Mutating a nanobody against a Eubacteriales head decoration protein

A leucine on a strand of the target, a head decoration protein from Eubacteriales, stands out in the modelled site because both the framework and the CDR3 loop of the starting nanobody rest against it. All structures and binding outcomes here are computer predictions, not laboratory measurements.

Target sequence: MKVEKGKLIKESLNILASEKFTAFTYTVPASKGEMVEGRKIVKAGTILPENDATAKGVLLDDVDVTNGDNLGALIEQGFILKDRLPIAPATEAITALKQITFK

Starting nanobody sequence: QVQLQQSGGGLVQAGGSLRLSCAASGRTSSIHTIGWFRQAPGKEREFVGGINLRDGSATYADSVRGRFTISRDDAKATVYLQMNSLKPEDTAVYYCATLVVRVYGGYPRSPLIWGQGTQVTVSS

Predicted starting complex, target first:
Amino acid sequence: MKVEKGKLIKESLNILASEKFTAFTYTVPASKGEMVEGRKIVKAGTILPENDATAKGVLLDDVDVTNGDNLGALIEQGFILKDRLPIAPATEAITALKQITFK
Amino acid sequence: QVQLQQSGGGLVQAGGSLRLSCAASGRTSSIHTIGWFRQAPGKEREFVGGINLRDGSATYADSVRGRFTISRDDAKATVYLQMNSLKPEDTAVYYCATLVVRVYGGYPRSPLIWGQGTQVTVSS
């Protein structure tokens, strides 16, 4: 019997090009959420706090904010697949995120 | 590994105050944010407030803003929720939480780590 990874239990998109990254805990604001099948979700790959020169990182996983803000992991250093992001990174955000390489 | 141990809580009359504590142990240097949540009977768990441990800044749900204050004692690795002007609708089990990034099966995951919960009951 063999235990396999990659089961299709969860449909979250993996935005990382490499397992080499660092992230920090961030309070994800409910105002950044969008409705998905009765839940308010901030999608993985969202640049926070804004997709501009103030960017601090890229959200690692979907975060459910239906009942207010919630904790999420913000990638601050690593390699990110830009085509898997819900919104393309703005030039100013790429510049601000000095430790992230967008591929 | 990170563990969160809660204390405080109990029964208080409306208008009263309580302070909840959340003590972190283990690899606490990796904790950058502690959040407070609550769950009233028959409702989903909801955000109360959170504190950024790097700069001490805090945010609050609208329902508690001005009445609740989050603070910290870095020497004790402890975060506090000061609850003032309590109302019966504040009755709930209160939880603190943090987030730990893990790689599971080659895929990164960021599960929440929860304290054990503390009952707060506000009588009218």

Residues are numbered sequentially along each chain, not by an antibody scheme, and every mutation is in the binder. The leucine is target L71, met by binder F37, L99 and L112. Binder CDR1 lies along target F24 and T25, while CDR3 reaches target F21, L60 and D61. Framework residues E44, R45 and F47 hold the target loop around N67, and E44 also forms a salt bridge with target R39. Each variant is built on the running best, initially the starting design, and compared with it.

1. L99→I/Y107→T/S110→R changes CDR3. L99 hydrogen-bonds through its backbone to target T25 and lies against T25, L71, G72 and A73; Y107 grazes target N14; S110 bonds to target D61 through both backbone and side chain. The variant is predicted to be harmful and is dropped. R110 makes a salt bridge with target D61, but I99 loses target A73 and binder L112 comes off target L71. A branch nearer the backbone at 99, or bulk at 110, may loosen the loop's fit.

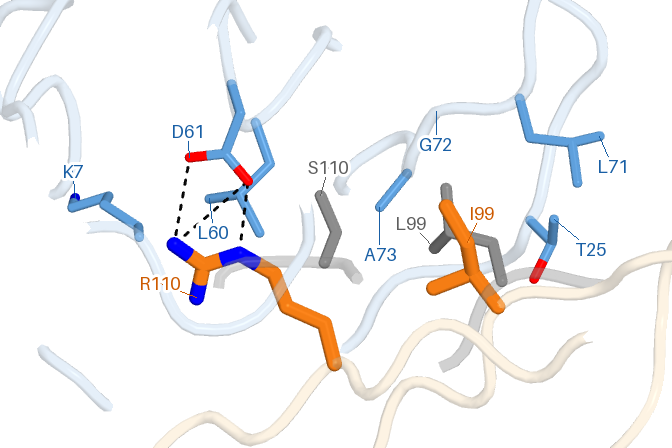
L99→I and S110→R near target T25, L60, D61 and L71, with old side chains in gray, new ones in orange and target residues in blue. Throughout, dashed lines are the polar contacts of just the one model drawn; only those that persist from model to model count as bonds in the text.

2. R54→V/A97→Y replaces a CDR2 arginine that leans on target F24 and a CDR3 alanine at the fringe of target L71. The prediction is that the pair is very harmful. The nanobody can no longer be placed reliably, so there are no new contacts to read. A tyrosine may be too large for the base of CDR3, though losing the arginine could also matter.

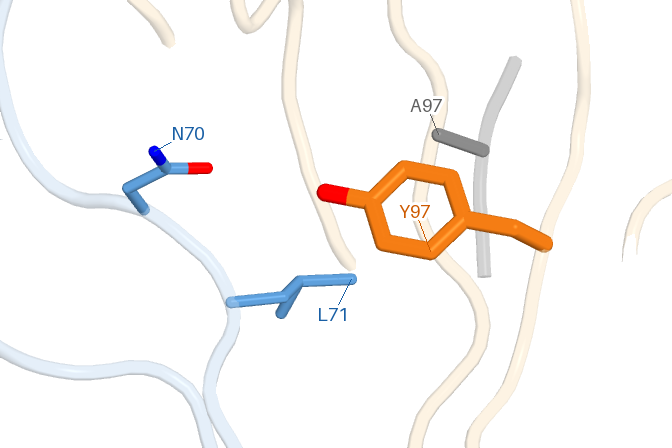
A97→Y beside target N70 and L71.

3. T33→H/S110→L removes two hydroxyl groups. T33, in CDR1, touches target T25 and bonds to its backbone, while S110 bonds to target D61. Together the mutations are predicted to be severely harmful. H33 contacts target T25, T27 and L71 and bonds to T27, and L110 rests on target L60. The original hydrogen bonds are gone at both positions, and the larger side chains apparently do not compensate.

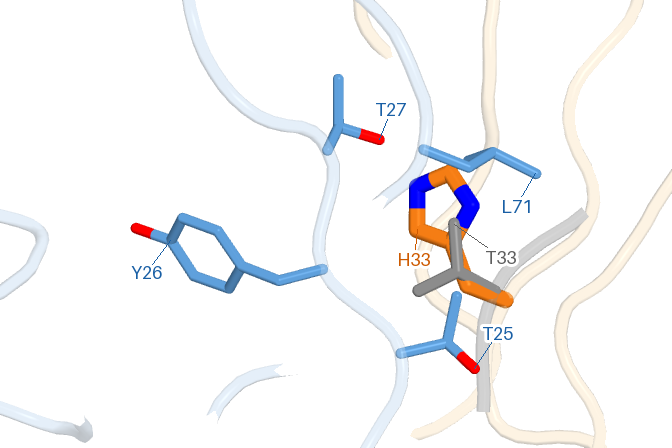
T33→H with target T25, Y26, T27 and L71.

4. G105→D/G106→N/S110→A alters CDR3, where G105 has no lasting target contact, G106 brushes target E19 and S110 holds target D61. This combination is predicted to be harmless but no better, so the starting design stays. N106 lies against target E19 and makes a backbone hydrogen bond to target N14, while A110 gives up D61 and only skims target A73. Either the serine's bonds are dispensable when the replacement is small, or the gains at 106 offset their loss.

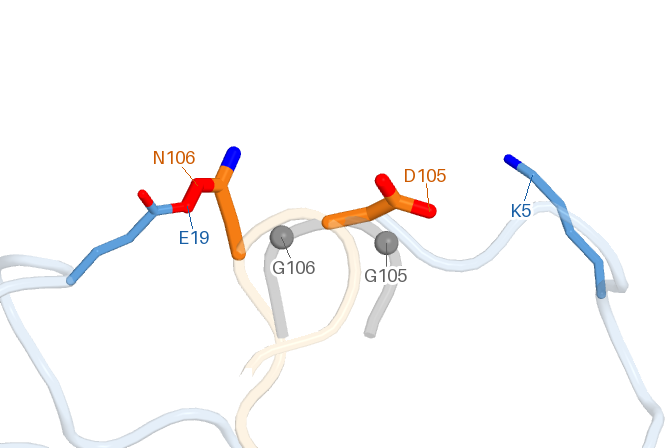
G106→N and G105→D with target K5 and E19.

5. P111→V exchanges a CDR3 proline that makes no persistent contact with the target. The mutation is predicted to be helpful, and this variant becomes the running best. V111 does not engage the target either, but binder V101 now reaches target L60 as well as F21. The effect seems indirect: proline restricts the backbone, and replacing it may let the loop settle more closely.

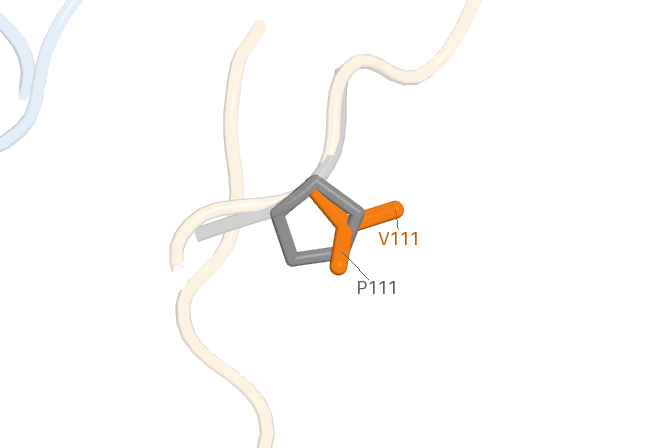
P111→V, with no target residue near enough to draw.

6. V101→F enlarges the CDR3 valine that sits against target F21 and L60. A harmful effect is predicted, and the valine is kept. F101 touches target A23 in place of both former partners. Since both side chains are hydrophobic, shape is the likely issue, with the ring unable to occupy the spot that valine fills.

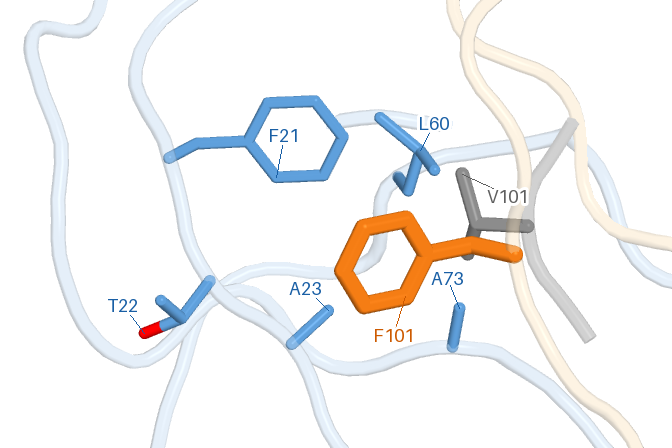
V101→F among target F21, A23, L60 and A73.

7. A97→L lengthens the alanine that lies just within reach of target L71. It is predicted to be harmful. L97 still makes only marginal contact with that leucine, and binder L112 loses its hold on it, although binder R45 gains a backbone bond to target N67 and binder P108 meets target L16. The added bulk probably crowds neighboring binder residues without covering more of the target.

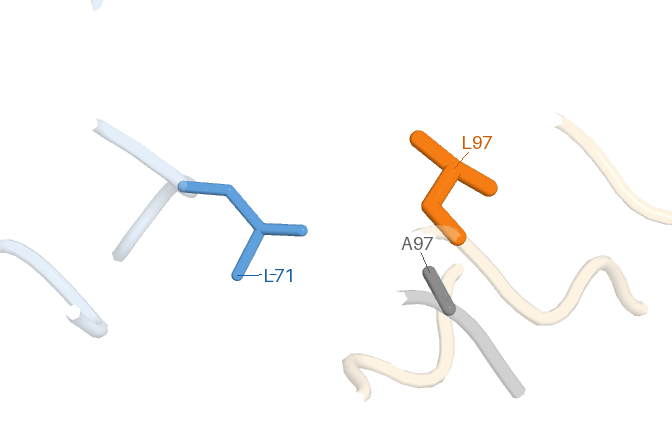
A97→L next to target L71.

8. S30→H changes a CDR1 serine in glancing contact with target T25. Predicted binding is essentially unchanged, making the mutation harmless, and it is not carried forward. H30 finds no stable partner on the target, which suggests that this position lies outside the working interface.

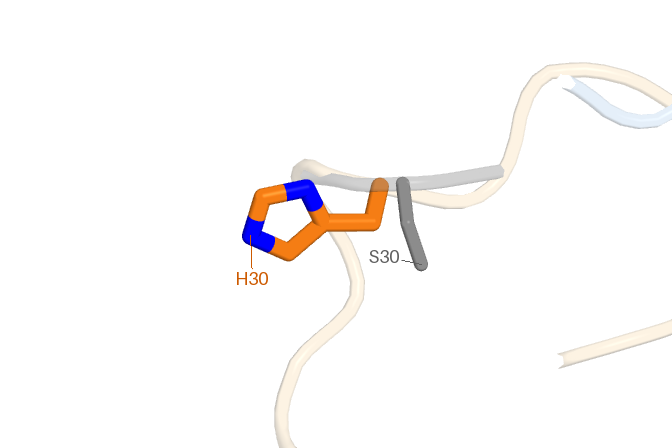
S30→H, with no target residue close enough to appear.

9. T59→G/T98→M/V101→G spans CDR2 and CDR3. T59 lightly touches target T27 and D69, T98 does the same with target T25 and L71, and V101 rests on target F21 and L60. The set is predicted to be very harmful. No dependable binding arrangement emerges. Glycine at 101 removes a hydrophobic contact and makes the loop more flexible, a plausible cause that cannot be separated from the other two mutations.

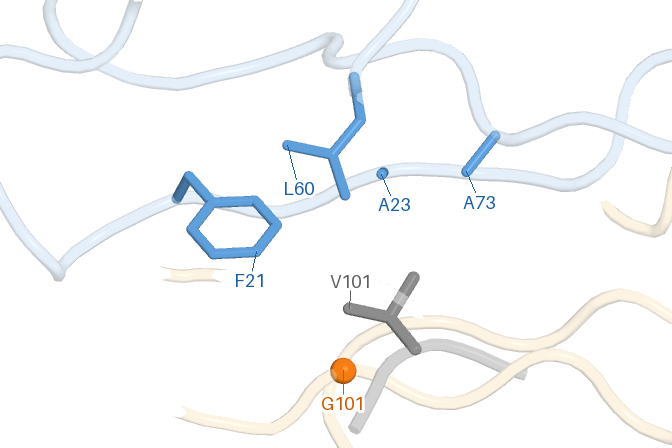
V101→G with target F21, A23, L60 and A73.

10. A97→Q/G106→N/L112→F changes two CDR3 neighbors of target L71, the marginal A97 and the closely fitted L112, along with a glycine that skims target N14 and E19. This variant comes out as harmful in the prediction. F112 keeps the contact with target L71, Q97 only grazes target N70 and L71, and N106 engages no more than the glycine does. The result fits a preference for a small residue at 97, though the ring at 112 may contribute.

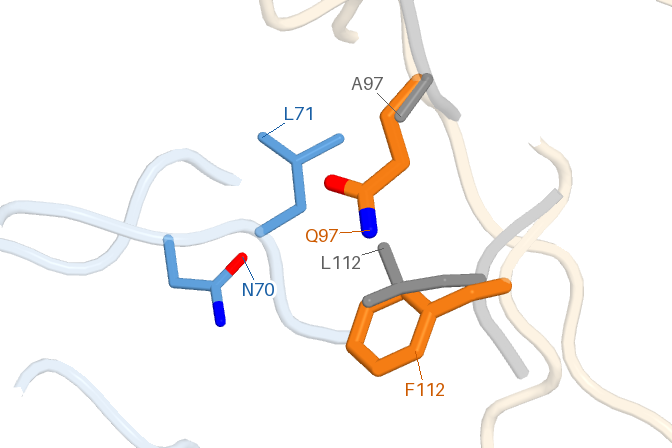
L112→F and A97→Q beside target N70 and L71.

11. G35→A/R109→T/S110→D replaces a CDR1 glycine at the edge of target L71, a CDR3 arginine loosely touching target L60 and D61, and the serine bonded to that aspartate. The three together are predicted to be harmful. A35 now presses on target L71, but T109 has no lasting contact and D110 sits close to target D61. Removing a positive charge and adding a negative one beside an aspartate probably creates repulsion.

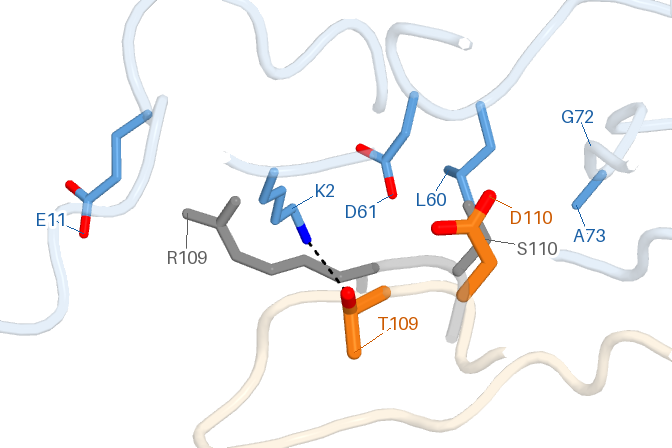
S110→D and R109→T near target E11, L60 and D61.

12. L99→Q/Y107→R/S110→Y acts on the leucine covering target T25, L71, G72 and A73, the tyrosine now lying against target N14, and the serine at target D61. The predicted effect is strongly harmful. Q99 retains target T25 and G72 but loses L71 and A73, R107 stays on target N14, and Y110 spreads over target F21, A23, L60 and A73. The nanobody shifts, and its F47 loses the backbone bond to target N67. The bulky tyrosine may push it out of position, while glutamine is likely a poor match for the nonpolar patch.

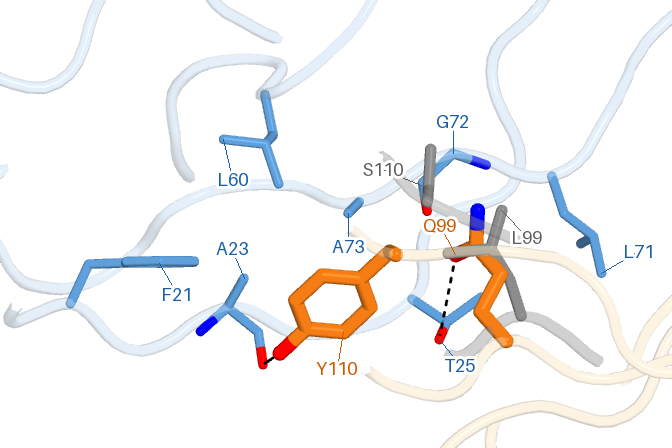
S110→Y and L99→Q with target F21, A23, T25, L60 and L71.

13. R54→S/V101→G/Y107→L replaces an arginine that, in the running best, forms a salt bridge with target E76, plus the valine on target F21 and L60 and the tyrosine on target N14. It is predicted to be highly harmful. The model gives no trustworthy placement, so contacts cannot explain the result. Variant 9 shares V101→G and the same fate, but variant 2 also loses its placement when R54 is replaced, so both positions remain suspects.

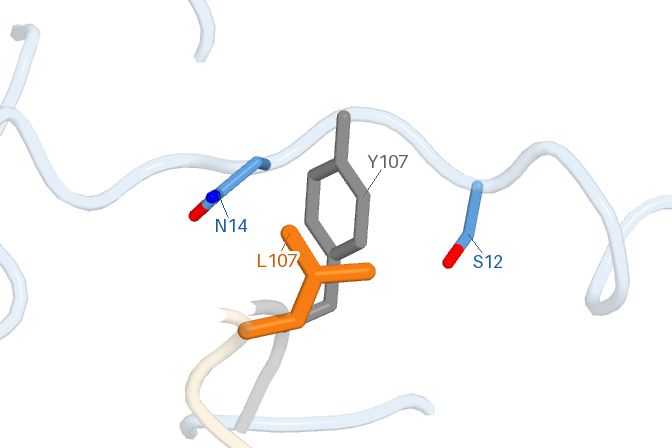
Y107→L near target S12 and N14.

14. T33→I/Y107→R swaps the threonine bonded to the backbone of target T25 and the tyrosine against target N14. The pair is predicted to be helpful and joins P111→V in the running best. I33 lies across target T25, Y26 and L71, and binder H32 takes over the bond to the T25 backbone. R107 keeps the contact with target N14. Binder F37 leaves target L71, and binder P108 trades target L60 for L16. Isoleucine keeps threonine's branched shape while adding nonpolar surface, which may suit these strands, although the arginine could share the credit.

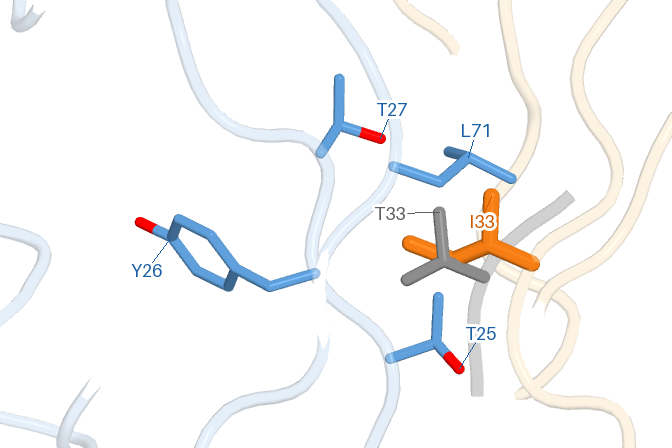
T33→I with target T25, Y26, T27 and L71.

15. I33→E/R107→K/P108→F changes the isoleucine on target T25, Y26 and L71, the arginine on target N14, and a CDR3 proline against target L16, E19 and F21. The model predicts a very harmful result. E33 hydrogen-bonds to target T27 but leaves L71, and binder H32 and L99 lose contacts with target T25. K107 touches the target only faintly, while F108 keeps the proline's partners and adds target L60. A charge at 33 may disrupt the close fit along the strand, but its share of the harm is not isolated.

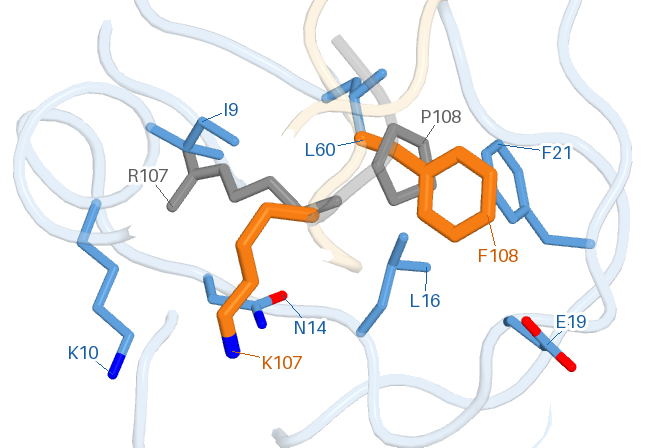
P108→F and R107→K near target N14, L16, E19, F21 and L60.

16. H32→E/Y104→R/P108→S involves the CDR1 histidine that touches target F24 and T25 and bonds to the T25 backbone, a CDR3 tyrosine with no settled contact, and the proline on target L16, E19 and F21. This set is predicted to be helpful and is carried forward. E32 keeps target F24 and the backbone bond while adding a bond to the T25 side chain. S108 bonds to target E19 through backbone and hydroxyl and stays against F21. R104 remains off the target, but binder R109 gains a salt bridge with target E11. Better polar pairing is a likely reason, though no single mutation can be credited.

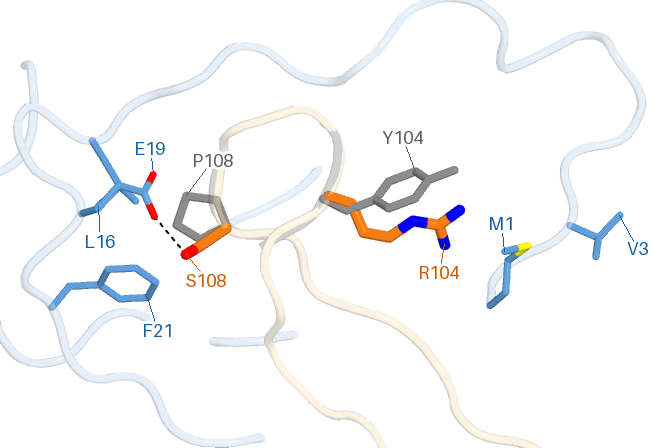
P108→S and Y104→R with target L16, E19 and F21.

The overall best is variant 16, which carries H32→E/T33→I/Y104→R/Y107→R/P108→S/P111→V. It is predicted to bind far better than the starting design, and its interface is modelled with confidence.

Final nanobody sequence: QVQLQQSGGGLVQAGGSLRLSCAASGRTSSIEIIGWFRQAPGKEREFVGGINLRDGSATYADSVRGRFTISRDDAKATVYLQMNSLKPEDTAVYYCATLVVRVRGGRSRSVLIWGQGTQVTVSS

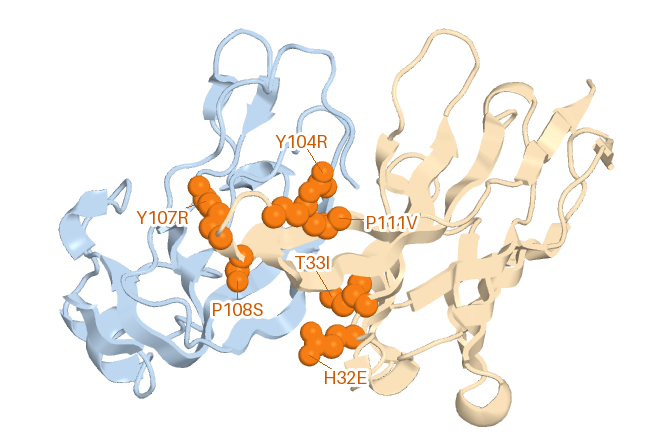
The whole final complex, with the target in pale blue, the binder in pale orange and side chains that differ from the start as orange spheres.

The predictions favor a binder that covers the target's nonpolar patches with medium-sized aliphatic side chains: I33, L99 and L112 around target L71, and V101 on target L60. Polar partners surround this core. Binder E32 bonds to target T25, S108 to target E19 and S110 to target D61, while R107 and R109 both form salt bridges with D61 and R109 also pairs with target E11. Framework residues E44 to F47, never mutated here, grip the target loop around N67. Valine is favored over proline at binder position 111 even without a direct contact.

The clearest things to avoid, each tested alone, are leucine at binder position 97 and phenylalanine at 101. With less certainty, because they come in combinations, the predictions also disfavor glycine at 101, histidine or glutamate at 33, bulky or acidic residues at 110, and the replacements tried for L99 and R54. New contacts alone do not ensure better predicted binding, since several harmful variants gain some while disturbing the fit around target T25 and L71.